# Designing an antibody against CcmA

The target is the cell shape determination protein CcmA from Gammaproteobacteria, possibly a single domain of it. The site spans several strands, their adjoining loops and a stretch near the C-terminus. The binder is an antibody Fv, numbered sequentially along each chain.

Target sequence: MSFATGGTTLISKATEIVGDVHFSGNLEIEGKVRGNIIADSKGDARVRIMEKGQVEGDIRVPSVIINGHVKGNVHSDKHIELAAKAVVEGNVHYHMIEMVKGSQVNGNLVYGATETKAKAAPAPALKGVSEAG

Starting antibody: VH: QVQLVQSGAEMKKPGSSVKVSCKASGGIFSDIPIDWVRQAPGQGLEWMGGIDTMFGRIKYAEKFQGRLTITADRATNTAYMELSSLRFEDTAIYYCARPDDGGFFIDPLDYWGQGTLVTVSS VL: DIVMTQSPLSLPVTPGEPASISCRSNQSLDYAEGINALNWYLQRPGQSPQVLIYFASNRAPGVPDRFSGSGSGTDFTLKISRVEAEDVGVYYCMQSLQDPDTFGPGTKVDIK

Co-folded model of the target and the binder:
């Protein structure tokens, strides 16, 4: 998995962040984050959760590599790698996923990259009706 | 059905500012990005910028940097754009637009407001 | 910025006949396997744009089967198998791969 353009931010193992992390470029997490991890850029932002890294919150990043612990949902529309030490407690929404032997997901793997928006369209008669004026 | 309702047409003089509102109704609103796109008379569509109200991130097209301010009020489900130092060539229809549910970073703009005509004349 | 072009810019049609619109970008719109960040919009006279096709080939909700999109990389096509009167308007392609989102110049489809 290639580096995203832009710089690299490291949250080192002695660091705990409480709150959401907004970033562009590459983010590497050795410490703990209690909050969401959210990419600002389209297409090439990447986060790596290192072996001792812990995230309690949702991850919304185009490219995600997990080798540590995530308690929350993961949303990636480009690429996810679950490495050998990965533990995800939550749902993983993906387009492309690689799972290395030993990785764990306690939740659902949800493919959604080409899911049509209209698949909810056959919903009951109340769907989508409103007066525009 | 999700609707984006914009404020009414504006007549402005060169050098002044205009503020256009975009209120969302129907559906789930508050965590979805809102973008602004304009269309000069007889011309195509031009993306101006956008705001992600959940994450508080604002982006501007380079052309509008310094003149355009985008804000949002989550309590009222309303986004705003303000364009300052208006010129004759800023005469256009200004649209707000947003993706359906924000599932992909590259999602298209699924819902569009009705447009707000801003006319800049002496 | 990614530059989008369209061909033709004006397309007079007879109802019931097919129509085809080309869109080209100056760099690849490939985002991920099977996904191109290329979308098509229709703006009918006096109306706001509406999305027709997203990610090159997926029809948006409520869009009739006569509309289809294809292509990848830098070359994309929108086809209307049988043009109807309600299809009159300006068709725009738009790349959503990177900021700023950019639109093609539009193709005006009109009845002869």
């Amino acid at each position: 998995m290639s580096f995203a353009t832009g710089g690299t931010t490291l949250i080192s193992k002695a660091t705990e962040i409480v709150g959401d992390v907004h970033f562009s470029g590459n983010l590497e997490i050795e410490g703990k984050v209690r909050g969401n991890i959210i990419a600002d850029s389209k297409g090439d932002a990447r986060v790596r959760i290192m072996e001792k890294g812990q995230v309690e919150g949702d991850i919304r990043v185009p490219s995600v590599i997990i080798n540590g612990h995530v308690k929350g949902n993961v949303h990636s529309d480009k690429h996810i790698e679950l490495a050998a030490k990965a533990v995800v407690e939550g749902n993983v929404h993906y387009h492309m996923i690689e799972m290395v032997k030993g990785s764990q997901v306690n939740g659902n793997l949800v493919y959604g990259a080409t899911e049509t928006k209209a698949k909810a369209a056959p919903a009951p008669a109340l769907k989508g009706v409103s007066e525009a004026g | 059905q999700v609707q984006l309702v914009q404020s009414g047409a504006e007549m402005k003089k060169p050098g002044s500012s205009v503020k256009v509102s975009c209120k969302a109704s129907g559906g789930i609103f508050s965590d979805i990005p809102i973008d602004w796109v304009r269309q000069a008379p007889g011309q195509g569509l031009e993306w101006m910028g956008g705001i992600d109200t959940m994450f508080g991130r604002i982006k501007y097209a380079e052309k509008f940097q310094g003149r355009l301010t985008i804000t949002a009020d989550r309590a009222t489900n309303t986004a705003y754009m303000e364009l300052s130092s208006l010129r004759f060539e800023d005469t256009a229809i200004y649209y707000c637009a947003r993706p359906d549910d924000g599932g992909f970073f590259i999602d298209p703009l699924d819902y569009w407001g009705q447009g707000t005509l801003v006319t800049v004349s002496s | 910025d990614i530059v989008m072009t369209q061909s033709p810019l004006s397309l007079p049609v007879t109802p019931g006949e097919p129509a085809s619109i080309s869109c080209r970008s100056n760099q690849s719109l490939d985002y991920a396997e099977g996904i191109n960040a290329l979308n098509w919009y229709l703006q009918r006279p006096g109306q706001s744009p509406q999305v027709l096709i997203y990610f090159a080939s997926n029809r948006a909700p409520g869009v009739p089967d006569r509309f289809s999109g294809s292509g990848s990389g830098t070359d994309f096509t929108l086809k209307i198998s049988r043009v109807e009167a309600e299809d009159v308007g300006v068709y725009y392609c738009m790349q959503s791969l990177q900021d700023p989102d950019t639109f093609g110049p539009g193709t005006k489809v009109d009845i002869k």

All structures are modeled, so every binding effect here is a prediction rather than a measurement. Each trial mutates the incumbent, the best design so far, and is compared with it.

## CDR-H3 and the neighboring loops

Trial 1: what happens with tryptophan in place of heavy-chain Asp107 and phenylalanine in place of light-chain Tyr31?

Result: Predicted affinity is far lower, and the starting design stays. In the incumbent, Asp107 only grazes target Lys117, while Tyr31, in CDR-L1, hydrogen-bonds to target Asp77 and rests against Lys78. Phenylalanine lacks the hydroxyl, but the variant has no reliable pose, and tryptophan's bulk could also be responsible.

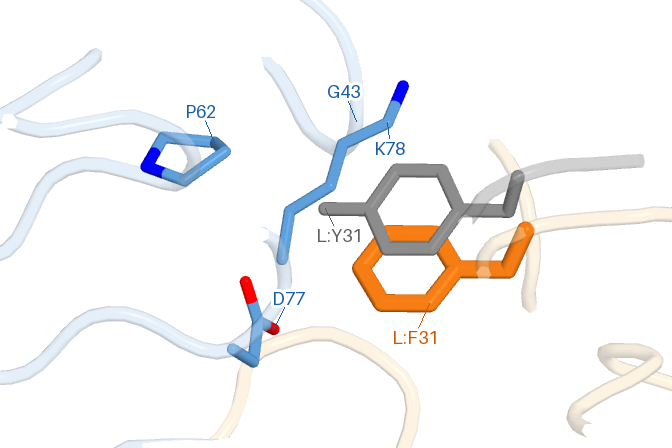
Phenylalanine (new, orange) in place of light-chain Tyr31 (old, gray), near target Asp77 and Lys78 (blue). The close-ups each come from a single predicted structure, whose polar contacts are dashed; the text follows the consensus of the predictions, so the two can differ.

Trial 2: what about isoleucine in place of heavy-chain Lys59 and asparagine in place of heavy-chain Phe104?

Result: The variant is predicted to bind about equally well and is not kept. Isoleucine gives up the CDR-H2 hydrogen bond to target Asp40's backbone. Phe104 lies against target Asp77, Gly112 and Ala113; in a shifted pose, asparagine meets Asp77 and Thr114 and hydrogen-bonds to Ala113's backbone. This CDR-H3 position seems to tolerate polarity.

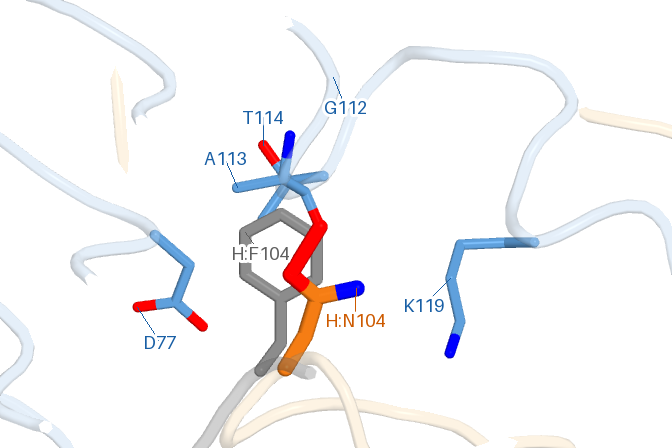
Asparagine in place of heavy-chain Phe104, near target Asp77, Ala113 and Thr114.

Trial 3: how does the design fare with histidine in place of heavy-chain Phe105 and asparagine in place of light-chain Tyr31?

Result: It is much less likely to bind, by the model, and is discarded. Phe105 nestles among target Ala39, Arg60, Val61, Pro62 and Asp77, its backbone hydrogen-bonding to Asp77. Both replacements are smaller and more polar, so they may fill their sites poorly, though no dependable pose shows this.

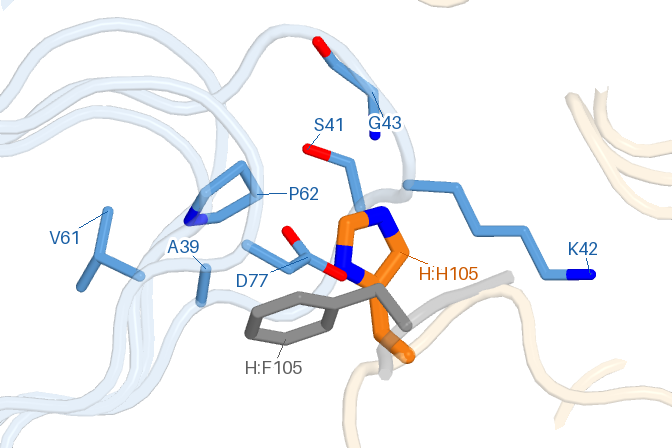
Histidine in place of heavy-chain Phe105, overlaid on the incumbent's pose near target Ala39, Val61 and Pro62.

Trial 4: and with isoleucine in place of heavy-chain Phe105 and glycine in place of light-chain Asp101?

Result: The incumbent stays, since the variant is predicted to bind far worse and cannot be placed confidently. Isoleucine is hydrophobic but lacks a flat ring. Glycine cannot form Asp101's salt bridge from CDR-L3 to target Lys42. Either loss could matter.

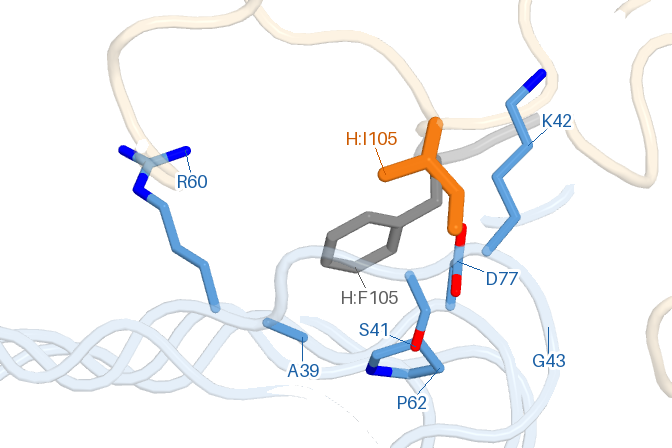
Isoleucine in place of heavy-chain Phe105, overlaid on the incumbent's pose near target Ala39, Arg60 and Pro62.

Trial 5: what follows from glutamine in place of heavy-chain Phe105 and histidine in place of light-chain Asp99?

Result: Predicted affinity is much lower, and both mutations are dropped. Asp99 also pairs with target Lys42, so a salt bridge again disappears together with the ring. Without a trustworthy pose, the cause remains uncertain.

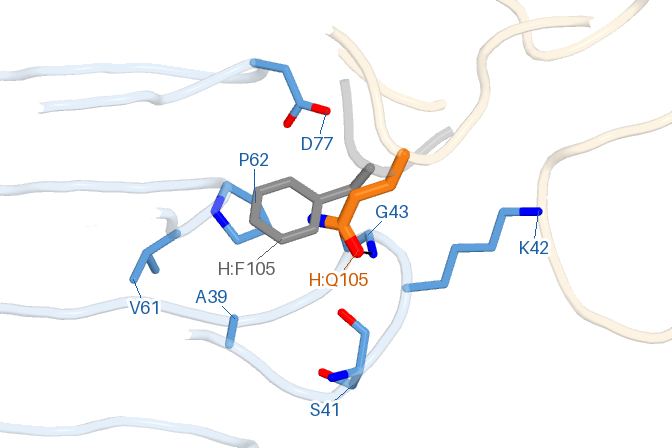
Glutamine in place of heavy-chain Phe105, near target Ala39, Val61 and Pro62.

## CDR-H3 and the edge at target His95

Trial 6: what changes with methionine in place of heavy-chain Phe104 and leucine in place of light-chain Ile35?

Result: The variant scores level with the incumbent, which stays. Methionine keeps target Asp77 and Ala113 but leaves Gly112, and leucine takes over CDR-L1's contact with target His95. The pose moves, letting the backbone of heavy-chain Gly102 hydrogen-bond to target Arg60. Similar hydrophobic packing probably explains the tie.

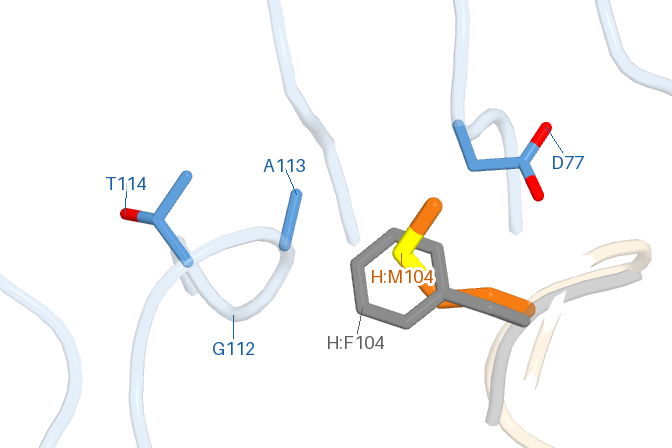
Methionine in place of heavy-chain Phe104, near target Asp77 and Ala113.

Trial 7: what about valine in place of heavy-chain Phe105 and tyrosine in place of heavy-chain Asp110?

Result: The model makes binding far less likely, so neither is kept. No credible pose emerges. Valine may be too small for Phe105's site, and tyrosine lacks the charge for Asp110's salt bridge to target Lys117.

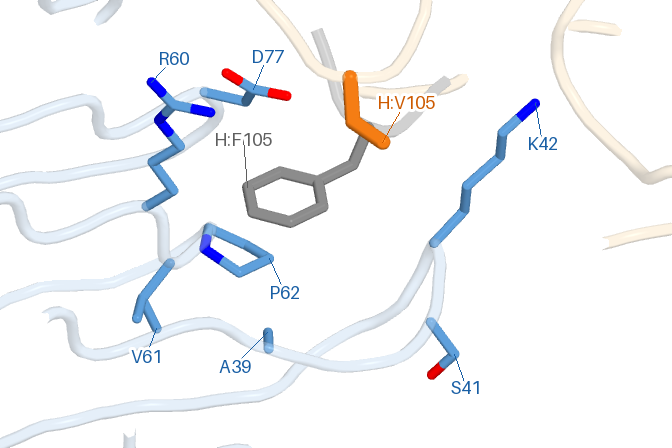
Valine in place of heavy-chain Phe105, near target Arg60, Val61 and Pro62.

Trial 8: what comes of threonine in place of heavy-chain Ile58 and leucine in place of light-chain Ile35?

Result: Predicted affinity is essentially unchanged, and the starting design remains. CDR-H2 position 58 makes no lasting target contact with either side chain. Although the pose shifts, leucine again lies against target His95, apparently an even exchange.

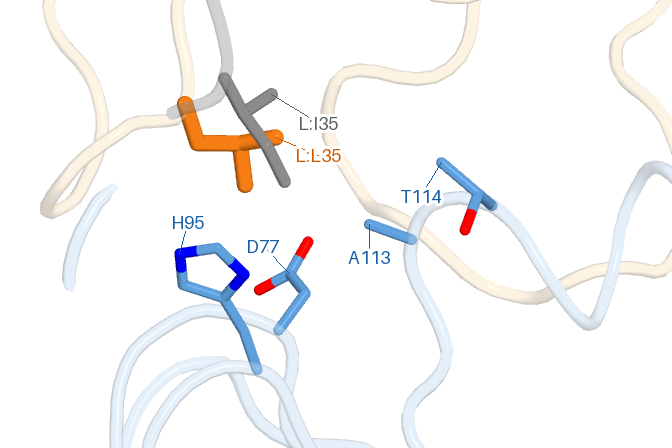
Leucine in place of light-chain Ile35, near target His95 and Thr114.

## Around the target's C-terminal stretch and Lys42

Trial 9: what happens with phenylalanine in place of heavy-chain Asp100 and leucine in place of heavy-chain Gly103?

Result: The variant is predicted to bind better and becomes the incumbent. Asp100 only brushed target Lys117, and Gly103 had no stable contact. Now phenylalanine meets target Ala120 and leucine meets Gly112. As the pose adjusts, heavy-chain Tyr111 reaches target Ala123, while heavy-chain Phe104 leaves Ala113. Added hydrophobic packing plausibly helps, though the mutations' shares are unknown.

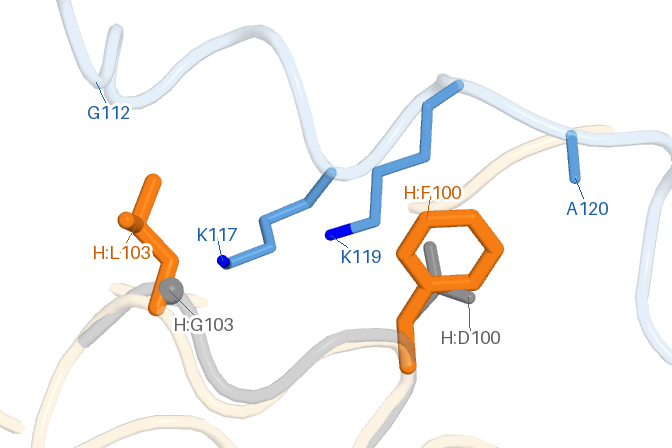
Phenylalanine and leucine in place of heavy-chain Asp100 and Gly103, with the two binders overlaid near target Gly112, Lys117 and Ala120.

Trial 10: what about methionine in place of heavy-chain Phe105 and asparagine in place of light-chain Asp101?

Result: Predicted affinity is lower, and the pair is dropped. Methionine retains target Lys42, Pro62 and the backbone bond to Asp77, but loses packing against Ala39, Arg60, Val61 and Asp77. Asparagine turns the Lys42 salt bridge into an ordinary hydrogen bond. Both changes may contribute.

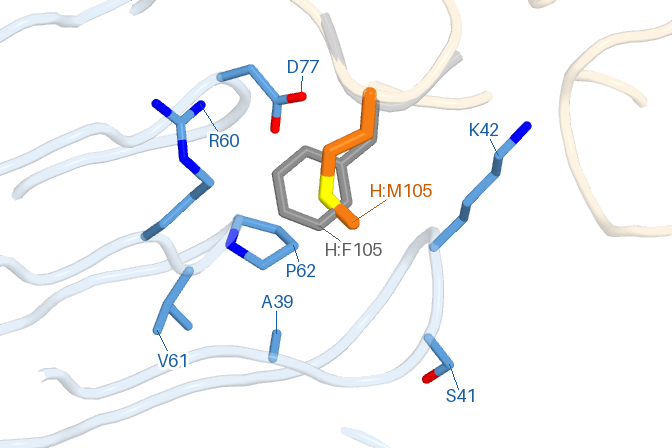
Methionine in place of heavy-chain Phe105, near target Lys42, Arg60, Val61 and Pro62.

Trial 11: how does the design fare with tyrosine in place of heavy-chain Phe100 and tryptophan in place of light-chain Asp101?

Result: It is predicted to bind much worse, with no reliable pose, and is discarded. Tyrosine adds a hydroxyl to the ring that touches target Ala120. Tryptophan swaps target Lys42's charged partner for bulk, the more drastic change, though the trial cannot separate them.

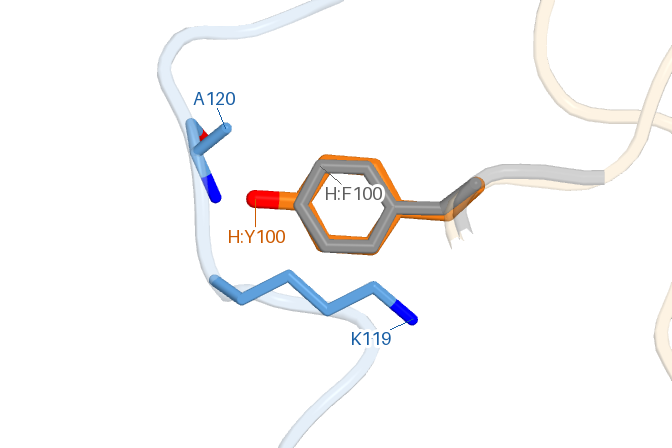
Tyrosine in place of heavy-chain Phe100, overlaid on the incumbent's pose near target Lys119 and Ala120.

Trial 12: and with glutamate in place of heavy-chain Asp107 and tryptophan in place of light-chain Tyr54?

Result: Binding is about as likely as before, by the model, and the incumbent stays. Asp107 now forms a salt bridge with target Lys117, which glutamate loses. In the framework, tryptophan trades Tyr54's hydrogen bonds to the backbone of target Thr114 and Ala118 for packing on Thr114, while keeping Lys117. The contacts do not clearly explain the tie.

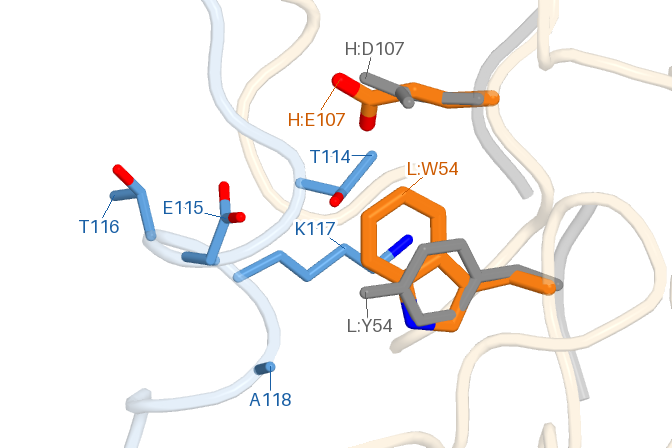
Tryptophan in place of light-chain Tyr54 and glutamate in place of heavy-chain Asp107, near target Thr114, Lys117 and Ala118.

## The loops facing the target's core

Trial 13: what follows from tryptophan in place of light-chain Tyr31 and valine in place of light-chain Ile35?

Result: The variant scores below the incumbent and is not kept. Tryptophan covers target Pro62, Asp77 and Lys78, but the hydrogen bonds to Asp77 and Lys78 vanish. The shorter valine keeps target Thr114 and loses His95. Extra ring surface apparently does not offset these losses.

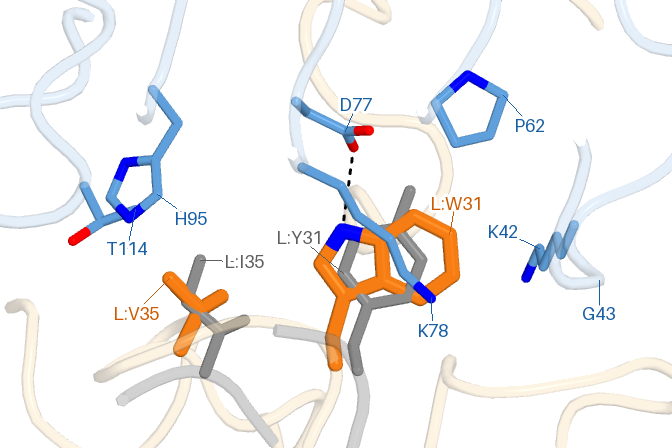
Tryptophan and valine in place of light-chain Tyr31 and Ile35, near target Asp77, Lys78, His95 and Thr114.

Trial 14: what happens with tyrosine in place of heavy-chain Asp101 and tyrosine in place of heavy-chain Phe104?

Result: Predicted affinity is far higher, making this the incumbent. Asp101 hardly touched target Lys117, whereas Tyr101 lies against target Arg60. Tyr104 keeps packing on target Asp77 and His95, exchanges Thr114 for Gly112 and adds a hydrogen bond to His95. The shifted pose brings heavy-chain Leu103 onto target His75 and Asp77, while heavy-chain Phe100 leaves Ala120. Tyrosine's ring and hydroxyl plausibly suit this polar surface, but neither mutation is tested alone.

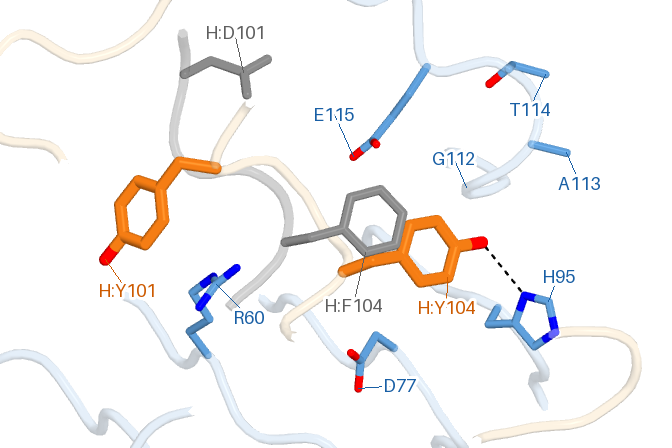
Tyrosines in place of heavy-chain Asp101 and Phe104, near target Arg60, Asp77 and His95.

Trial 15: what about valine in place of heavy-chain Pro108 and methionine in place of light-chain Leu97?

Result: The variant is predicted to bind far worse, and the incumbent stays. Pro108 only skims target Lys117, and valine makes no lasting contact; position 97 merely grazes target Lys42 either way. Yet the pose moves: heavy-chain Tyr101 leaves target Arg60, and heavy-chain Lys59 nears the like-charged target Lys42. The effect is probably indirect, perhaps because proline holds CDR-H3 in shape.

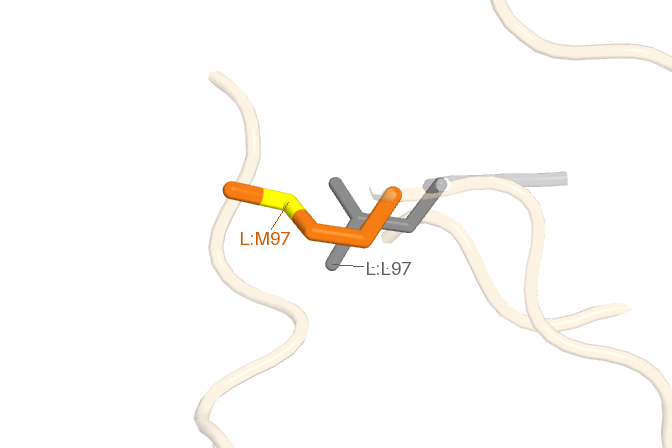
Methionine in place of light-chain Leu97, with no target residue close enough to draw.

## The whole interface

The best design comes from trial 14 and is predicted to bind far better than the start, with a confidently modeled interface. It carries heavy-chain Phe100 and Leu103 from trial 9, plus Tyr101 and Tyr104.

Final antibody: VH: QVQLVQSGAEMKKPGSSVKVSCKASGGIFSDIPIDWVRQAPGQGLEWMGGIDTMFGRIKYAEKFQGRLTITADRATNTAYMELSSLRFEDTAIYYCARPFYGLYFIDPLDYWGQGTLVTVSS VL: DIVMTQSPLSLPVTPGEPASISCRSNQSLDYAEGINALNWYLQRPGQSPQVLIYFASNRAPGVPDRFSGSGSGTDFTLKISRVEAEDVGVYYCMQSLQDPDTFGPGTKVDIK

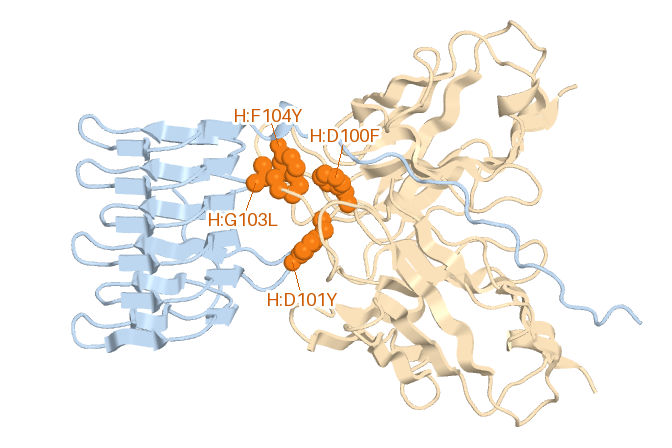
The final complex, with the target pale blue, the binder pale orange and the mutated side chains as orange spheres.

What does this target want? The predictions favor a CDR-H3 rich in large side chains. In the heavy chain, that means Phe100 along target Glu115 to Lys117, Tyr101 on Arg60, Leu103 against His75 to Asp77, His93 and Tyr94, Tyr104 bonding to His95, and Phe105 against Arg60 to Pro62.

Around this center, they favor acidic partners for the target's lysines: light-chain Asp99 and Asp101 for Lys42, and heavy-chain Asp110 for Lys117. Light-chain Tyr31 supplies a hydroxyl for target Asp77, while light-chain position 35 accepts isoleucine or leucine.

The predictions argue against replacing heavy-chain Phe105 or light-chain Tyr31, removing those acids, or assuming that barely contacting residues such as heavy-chain Pro108 are free to change. Because every mutation comes paired with another, these preferences remain inferences.